# Designing a minibinder against TsaE

A tryptophan on the first helix of the target, the bacterial tRNA threonylcarbamoyladenosine biosynthesis protein TsaE, was the landmark of this binding site. Its broad ring offered a nonpolar surface to a 64-residue helical minibinder.

Target sequence: MLAFIQTWRELKINKKSIKGTIEETQNLAYEISNNISGGHLILLNGEMGSGKTQFVKFLCENLDVMNIVSSPSFLILNKYQTRKKFDIFHFDFYRLQDTRDLVEIGFFEILESNDALVIIEWADMFRELFLNKKNIIDIYFNFIKDNINLREITVTR

Starting binder: SELKRRMHAALEDVDEAEFARLVKEVKTEAEKREFARVHVEVMRDMGYSDRQVDIQLRLLLPLL

The two are predicted to dock like this:
Amino acid sequence: MLAFIQTWRELKINKKSIKGTIEETQNLAYEISNNISGGHLILLNGEMGSGKTQFVKFLCENLDVMNIVSSPSFLILNKYQTRKKFDIFHFDFYRLQDTRDLVEIGFFEILESNDALVIIEWADMFRELFLNKKNIIDIYFNFIKDNINLREITVTR
Amino acid sequence: SELKRRMHAALEDVDEAEFARLVKEVKTEAEKREFARVHVEVMRDMGYSDRQVDIQLRLLLPLL
């Protein structure tokens, strides 16, 4: 009971939901980018077209990334350069068949690096990889019924 | 359902005593499965990710 209640209390205290247009996605990305560094892990989940990649674009913009930011759904991984003291690794698990494919691209080494900011789209597809990880920002993007321009974005830190 | 309503309120208010009462009311394997199902449903209604649901479920099941 103690561990259950303590973990629940932590999840509840650190949960934030916002509702808005693409401007709110931008505001959230800028806020998060100001408070992260290497060693952080950002998990992005939600339906296709819900705002995951757009969030990454805004986040990278505020981190002074000069690369073109796009979803690496076919390549699994894009690496971005920034002037910060860490590299940015952008994964997309949508087409991932087996976690053994992650070994070949060095995912587990990257995940343990204190010099890597790791961002993962479709992270729930292999959520067992993250059950014991720390420094996670979970972000869930939901459409709002009857308004294609609105999103509900849930952040748990 | 009555379980869903009580559970939602207990989790929202972080009411440990009420949640413990709900757990003590579970007697059968069928009731354990229903309790776990409702817990997942309540967390999803509150907007938690499947990862977070799985973390809490792993802590819940030994209590049942």

The structures and binding effects described here, however plausible, were computed and never measured.

At the start, binder L11, V14, M43, M46, Y48 and Q56 surrounded that tryptophan, target W8, while the binder's fourth helix ran from target D124, R127 and D138 toward target F4. Every change was made in the binder, and each variant was compared with the reference, the best design up to that point.

## 1. Positions 50 and 55

When D to E at position 50 and I to L at position 55 were applied, predicted binding stayed about flat. On the fourth helix, E50 still lay against target D124 and R127, but its backbone hydrogen bond moved from target D124 to Y140. L55 rested on target L131, which isoleucine had only grazed. Neither change was kept.

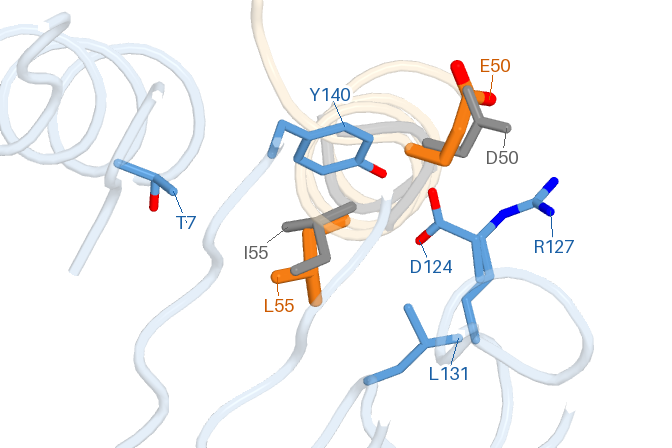
D to E at position 50 and I to L at position 55, with old side chains gray, new ones orange, and target T7, D124, R127, L131 and Y140 blue. These views use one predicted model apiece and draw its polar contacts as dashes; only those that persist from model to model count as bonds in the text.

## 2. Position 50

The variant with D to Y at position 50, modelled with the target, seemed a stronger binder. Tyrosine preserved the contacts with target D124 and R127 while removing a negative charge beside D124, which probably relieved repulsion. Binder R44 also gained a hydrogen bond to target Y140. This variant became the reference.

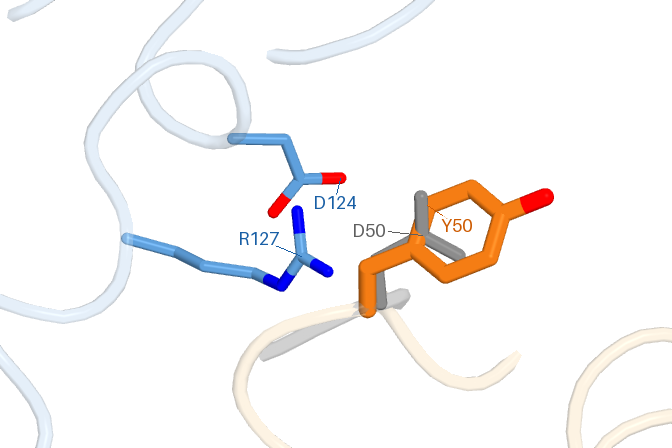
D to Y at position 50, beside target D124 and R127.

## 3. Position 56

Changing Q to F at position 56 made predicted binding much weaker. From the fourth helix, glutamine had nestled among target F4, T7, W8 and L11 and hydrogen-bonded to the F4 backbone. The variant could not be placed reliably. A phenyl ring cannot make that bond and may have been too bulky.

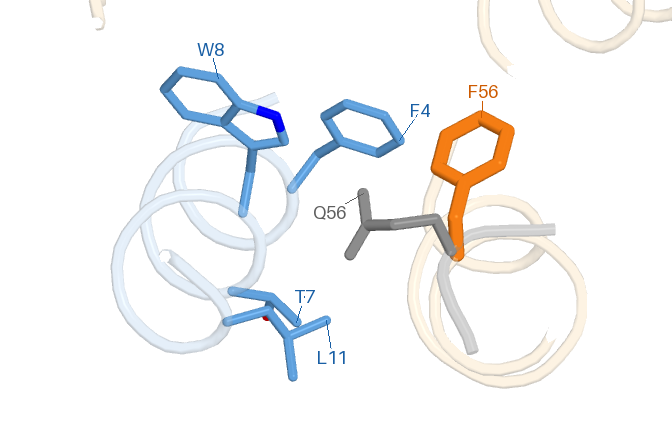
Q to F at position 56, among target F4, T7, W8 and L11.

## 4. Position 12

The modelled complex suggested that E to S at position 12 greatly loosened binding relative to the reference. This first-helix position retained its backbone hydrogen bond to target K12 but lost the salt bridge. New salt bridges from binder R44 to target D124 and D138 apparently did not offset this and the hydrogen bonds lost elsewhere.

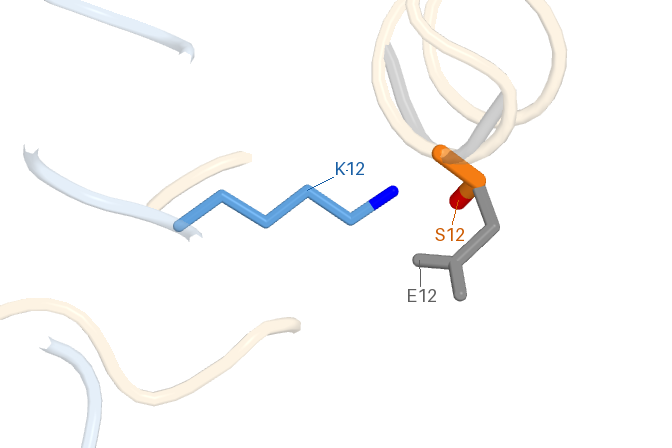
E to S at position 12 near target K12, with the old binder laid onto the new pose.

## 5. Positions 11 and 52

Following L to I at position 11 and Q to E at position 52, the complex was predicted to be far less stable. Binder I11 still touched target W8 but lost its backbone bond there and its contact with target F4. On the fourth helix, E52 lost the hydrogen bond to target T156 and may have been repelled by target D138. The binder shifted, and either change could have been responsible.

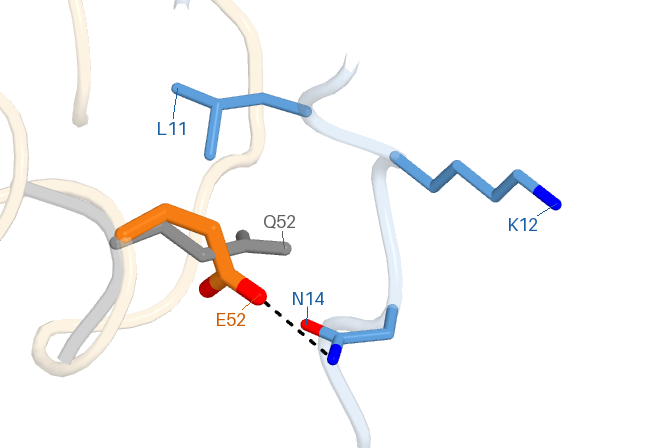
Q to E at position 52 near target L11, K12 and N14, with the old binder laid onto the new pose.

## 6. Position 16

When E to D at position 16 was applied, predicted binding fell sharply. In the reference, this second-helix glutamate lay against target I5 and paired with target R9. No dependable pose emerged with aspartate, which has the same charge, so the shorter reach was a plausible cause.

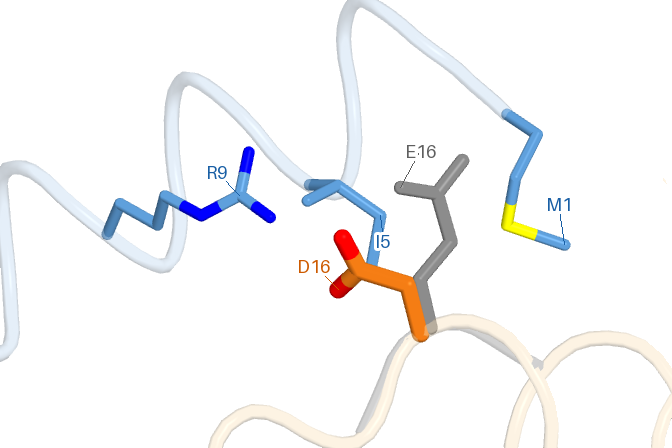
E to D at position 16, overlaid on the earlier pose near target M1, I5 and R9.

## 7. Positions 56 and 63

The variant with Q to Y at position 56 and L to I at position 63 seemed, in the model, a much weaker binder. Its placement was uncertain. L63, near the binder's end, had covered target M1 and F4. The result echoed the earlier aromatic ring at position 56, although isoleucine may have contributed.

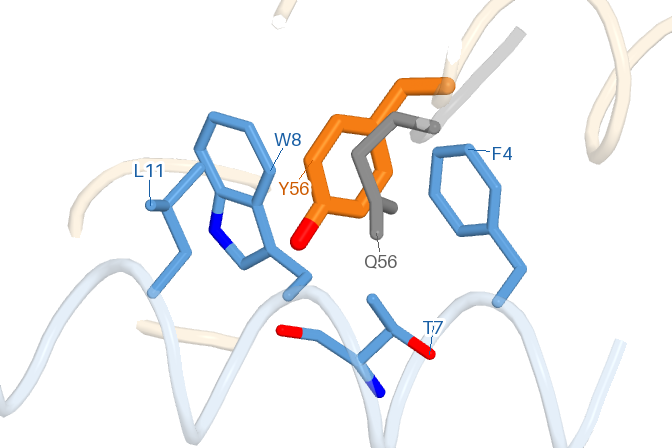
Q to Y at position 56, among target F4, T7, W8 and L11.

## 8. Positions 11 and 48

Changing L to V at position 11 and Y to K at position 48 made computed binding far weaker, with no trustworthy pose. Both original residues had flanked target W8, and Y48, in a loop, also met target L11 and K15. Valine offers less nonpolar surface, and lysine could repel target K15, but these effects were not separated.

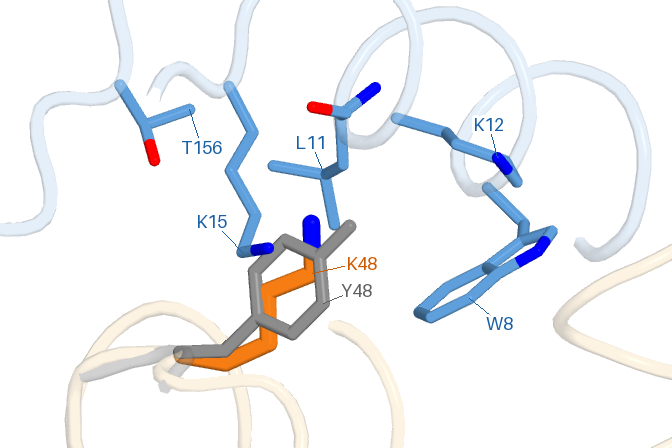
Y to K at position 48, overlaid on the earlier pose near target W8, L11 and K15.

## 9. Position 60

Modelling suggested that L to K at position 60 loosened binding severely. Leucine on the fourth helix had leaned on target F4, whereas the variant found no convincing arrangement. Burying a charge against that nonpolar ring was probably costly.

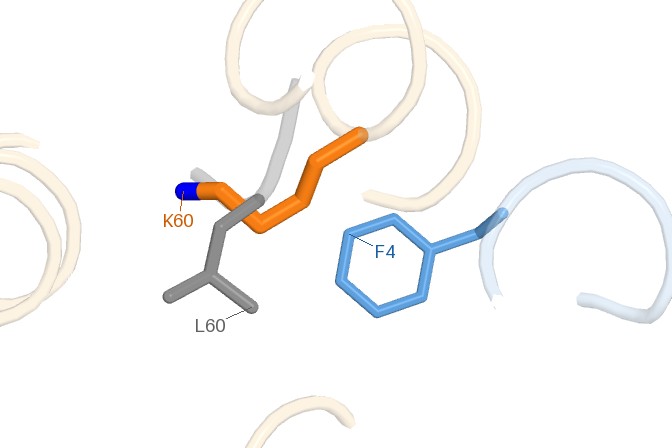
L to K at position 60, beside target F4.

## 10. Position 23

Following V to Y at position 23, the predicted complex was much less stable and its geometry unresolved. This second-helix valine had only brushed target M1, so lost contact explained little. Tyrosine may simply have lacked room.

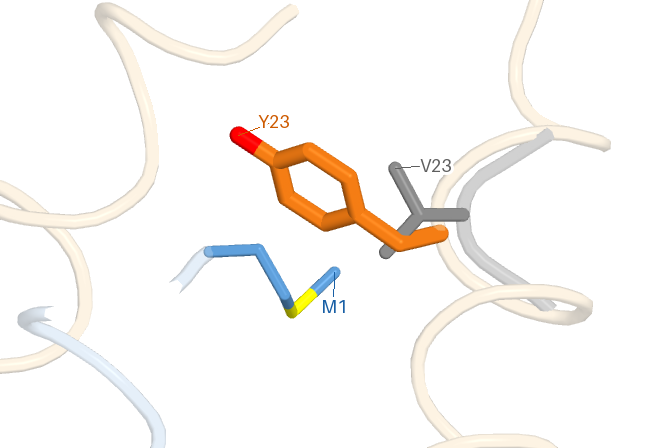
V to Y at position 23, overlaid on the earlier pose near target M1.

## 11. Positions 19 and 52

With F to R at position 19 and Q to R at position 52, predicted binding dropped steeply, and no reliable pose remained. On the second helix, F19 had covered target M1 and F4, while binder Q52 had hydrogen-bonded to target T156. A long, charged side chain could have disrupted either site.

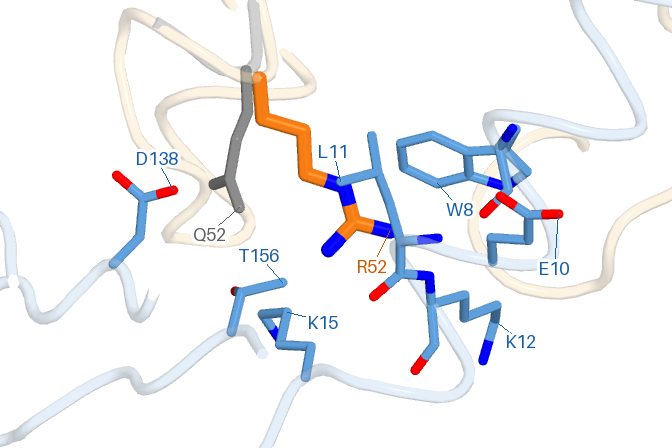
Q to R at position 52, overlaid on the earlier pose near target L11, K15, D138 and T156.

## 12. Position 16

Modelled with the target, the variant with E to N at position 16 appeared a far weaker binder and could not be positioned with confidence. Asparagine is short and neutral. Together with the aspartate result, this suggested that glutamate's reach toward target I5 and R9 mattered.

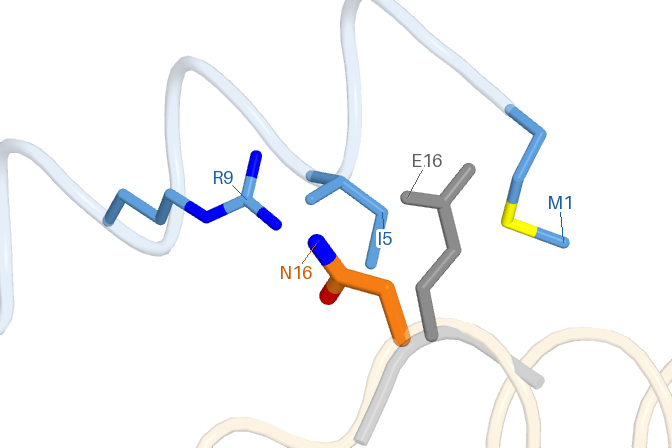
E to N at position 16, overlaid on the earlier pose near target M1, I5 and R9.

## 13. Position 52

Changing Q to N at position 52 made predicted binding stronger. The shorter amide kept its contact with target L11 and its hydrogen bond to target T156, but withdrew from target D138. Binder Y48 now also reached T156, perhaps reflecting a closer fit, although backbone bonds to target D124 were lost. The new reference carried Y50 and N52.

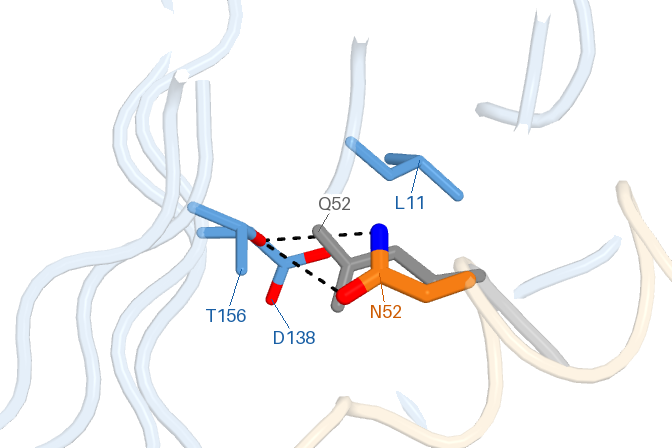
Q to N at position 52, among target L11, D138 and T156.

## 14. Position 50

The modelled complex indicated that Y to S at position 50 loosened binding greatly. Serine still touched target D124 and R127 and even hydrogen-bonded to D124, while binder Y48 lost touch with target T156. Since serine is also neutral, tyrosine's advantage probably involved its broad ring as well as charge removal.

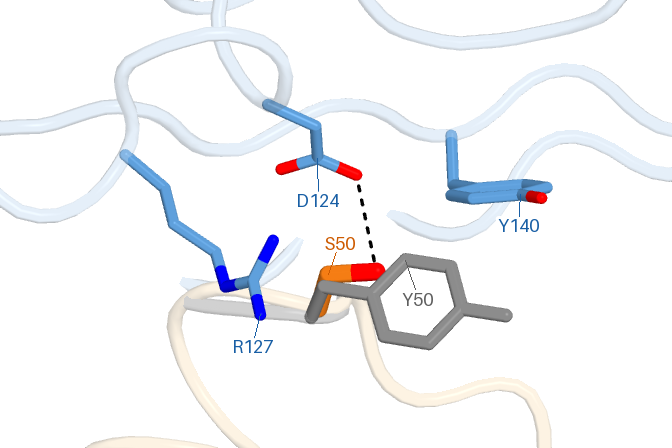
Y to S at position 50, near target D124, R127 and Y140.

## 15. Position 51

Following R to Y at position 51, the computed complex was far less stable. This fourth-helix arginine had lain along target F130 and I136 and formed a salt bridge with target D138. Tyrosine touched more of the target, including L43, R127 and L131, but the extra contact apparently could not replace the charge pair.

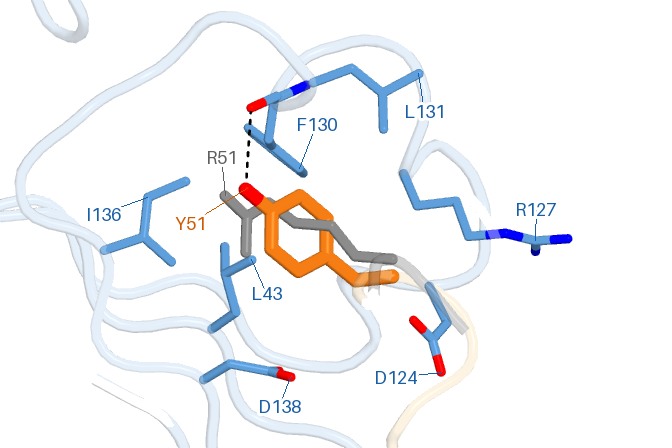
R to Y at position 51, among target L43, R127, F130, L131, I136 and D138.

## 16. Position 46

When M to R at position 46 was applied, predicted binding went down sharply. This third-helix position still met target W8 but lost its backbone hydrogen bond to target K15. The binder shifted, separating its L11 from target F4. Repulsion between arginine and K15 was a likely cause.

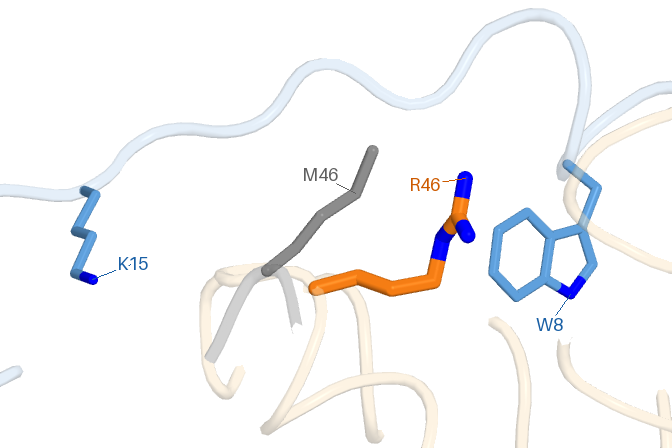
M to R at position 46, beside target W8 and K15.

## 17. Positions 46 and 60

The variant with M to E at position 46 and L to A at position 60 seemed a stronger binder when modelled. Glutamate gave up target W8 but kept the backbone bond to target K15 and added a salt bridge with it. Alanine still touched target F4, and binder E12 regained its salt bridge with target K12. Charge pairing plausibly helped, though neither change was tested alone. Both joined the reference.

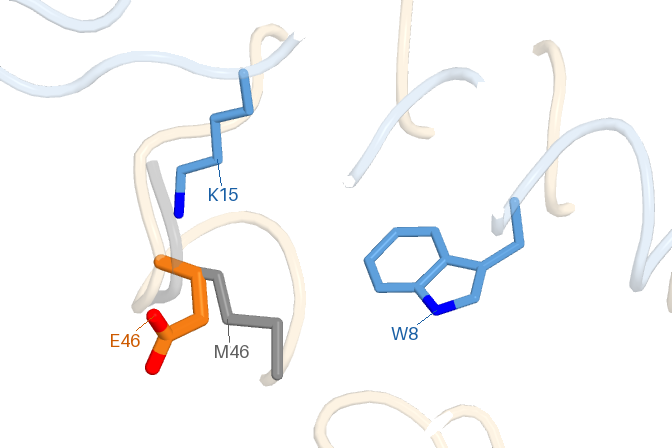
M to E at position 46, beside target W8 and K15.

## 18. Positions 19 and 52

Changing F to Y at position 19 and N to M at position 52 made predicted binding much weaker. Y19 still covered target M1 and F4, but M52 lacked the hydrogen bond to target T156, and binder E46 lost its salt bridge with target K15. These polar losses offered an explanation, without excluding harm from the added hydroxyl.

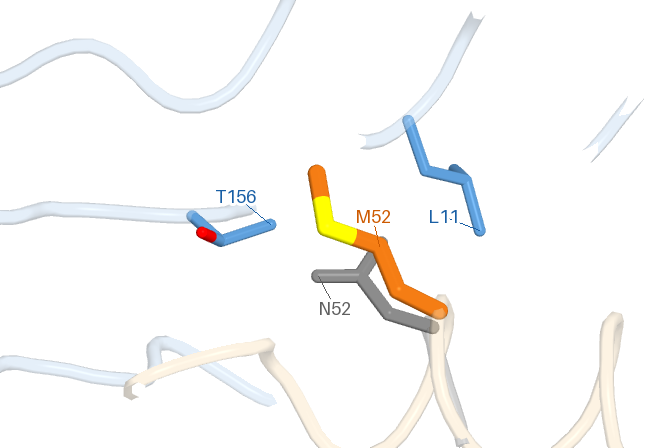
N to M at position 52 near target L11 and T156, with the old binder laid onto the new pose.

## 19. Position 60

Modelling suggested that A to Y at position 60 greatly loosened binding, leaving no credible pose. Both leucine and alanine had fitted against target F4, so the larger, rigid ring probably crowded it.

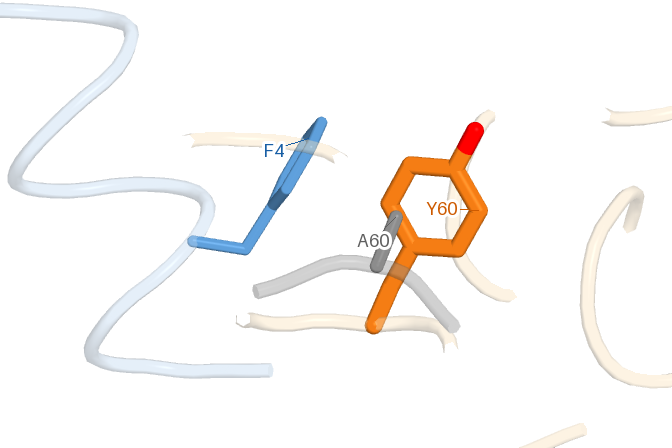
A to Y at position 60, overlaid on the earlier pose near target F4.

## The resulting design and what the target favored

The best design was variant 17, predicted to bind far better than the start. It combined M to E at position 46, D to Y at position 50, Q to N at position 52 and L to A at position 60.

Final binder: SELKRRMHAALEDVDEAEFARLVKEVKTEAEKREFARVHVEVMRDEGYSYRNVDIQLRLALPLL

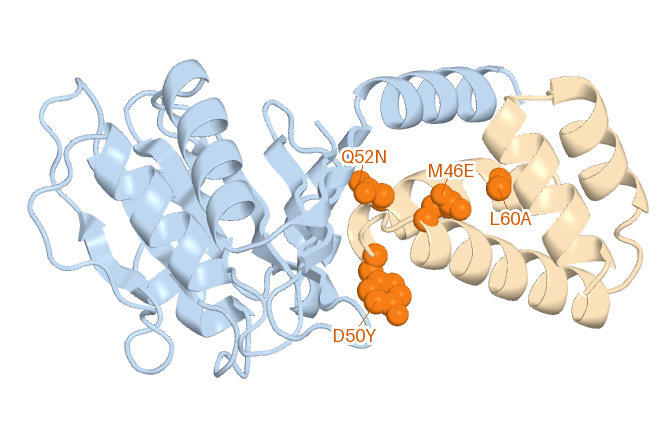
The whole final complex, with the target pale blue, the binder pale orange, and side chains that differ from the start as orange spheres.

The predictions favored a largely nonpolar cradle for target F4 and W8, built from binder L11, V14, F19, M43, Y48 and L59, with alanine or leucine at position 60. Within it, glutamine at position 56 supplied hydrogen bonding to the target backbone.

Around that core, they favored glutamates at binder positions 12, 16 and 46, along the target's basic stretch from R9 to K15, and arginine at position 51 opposite target D138. Position 52 fared best with a short amide bonding to target T156, and position 50 with tyrosine against target D124 and R127.

They argued against aromatic rings at binder positions 23, 51, 56 and 60, positive charges at 46 and 60, and shorter side chains at 12, 16 and 50. Added contact did not help when it came at the expense of a well-placed charge pair.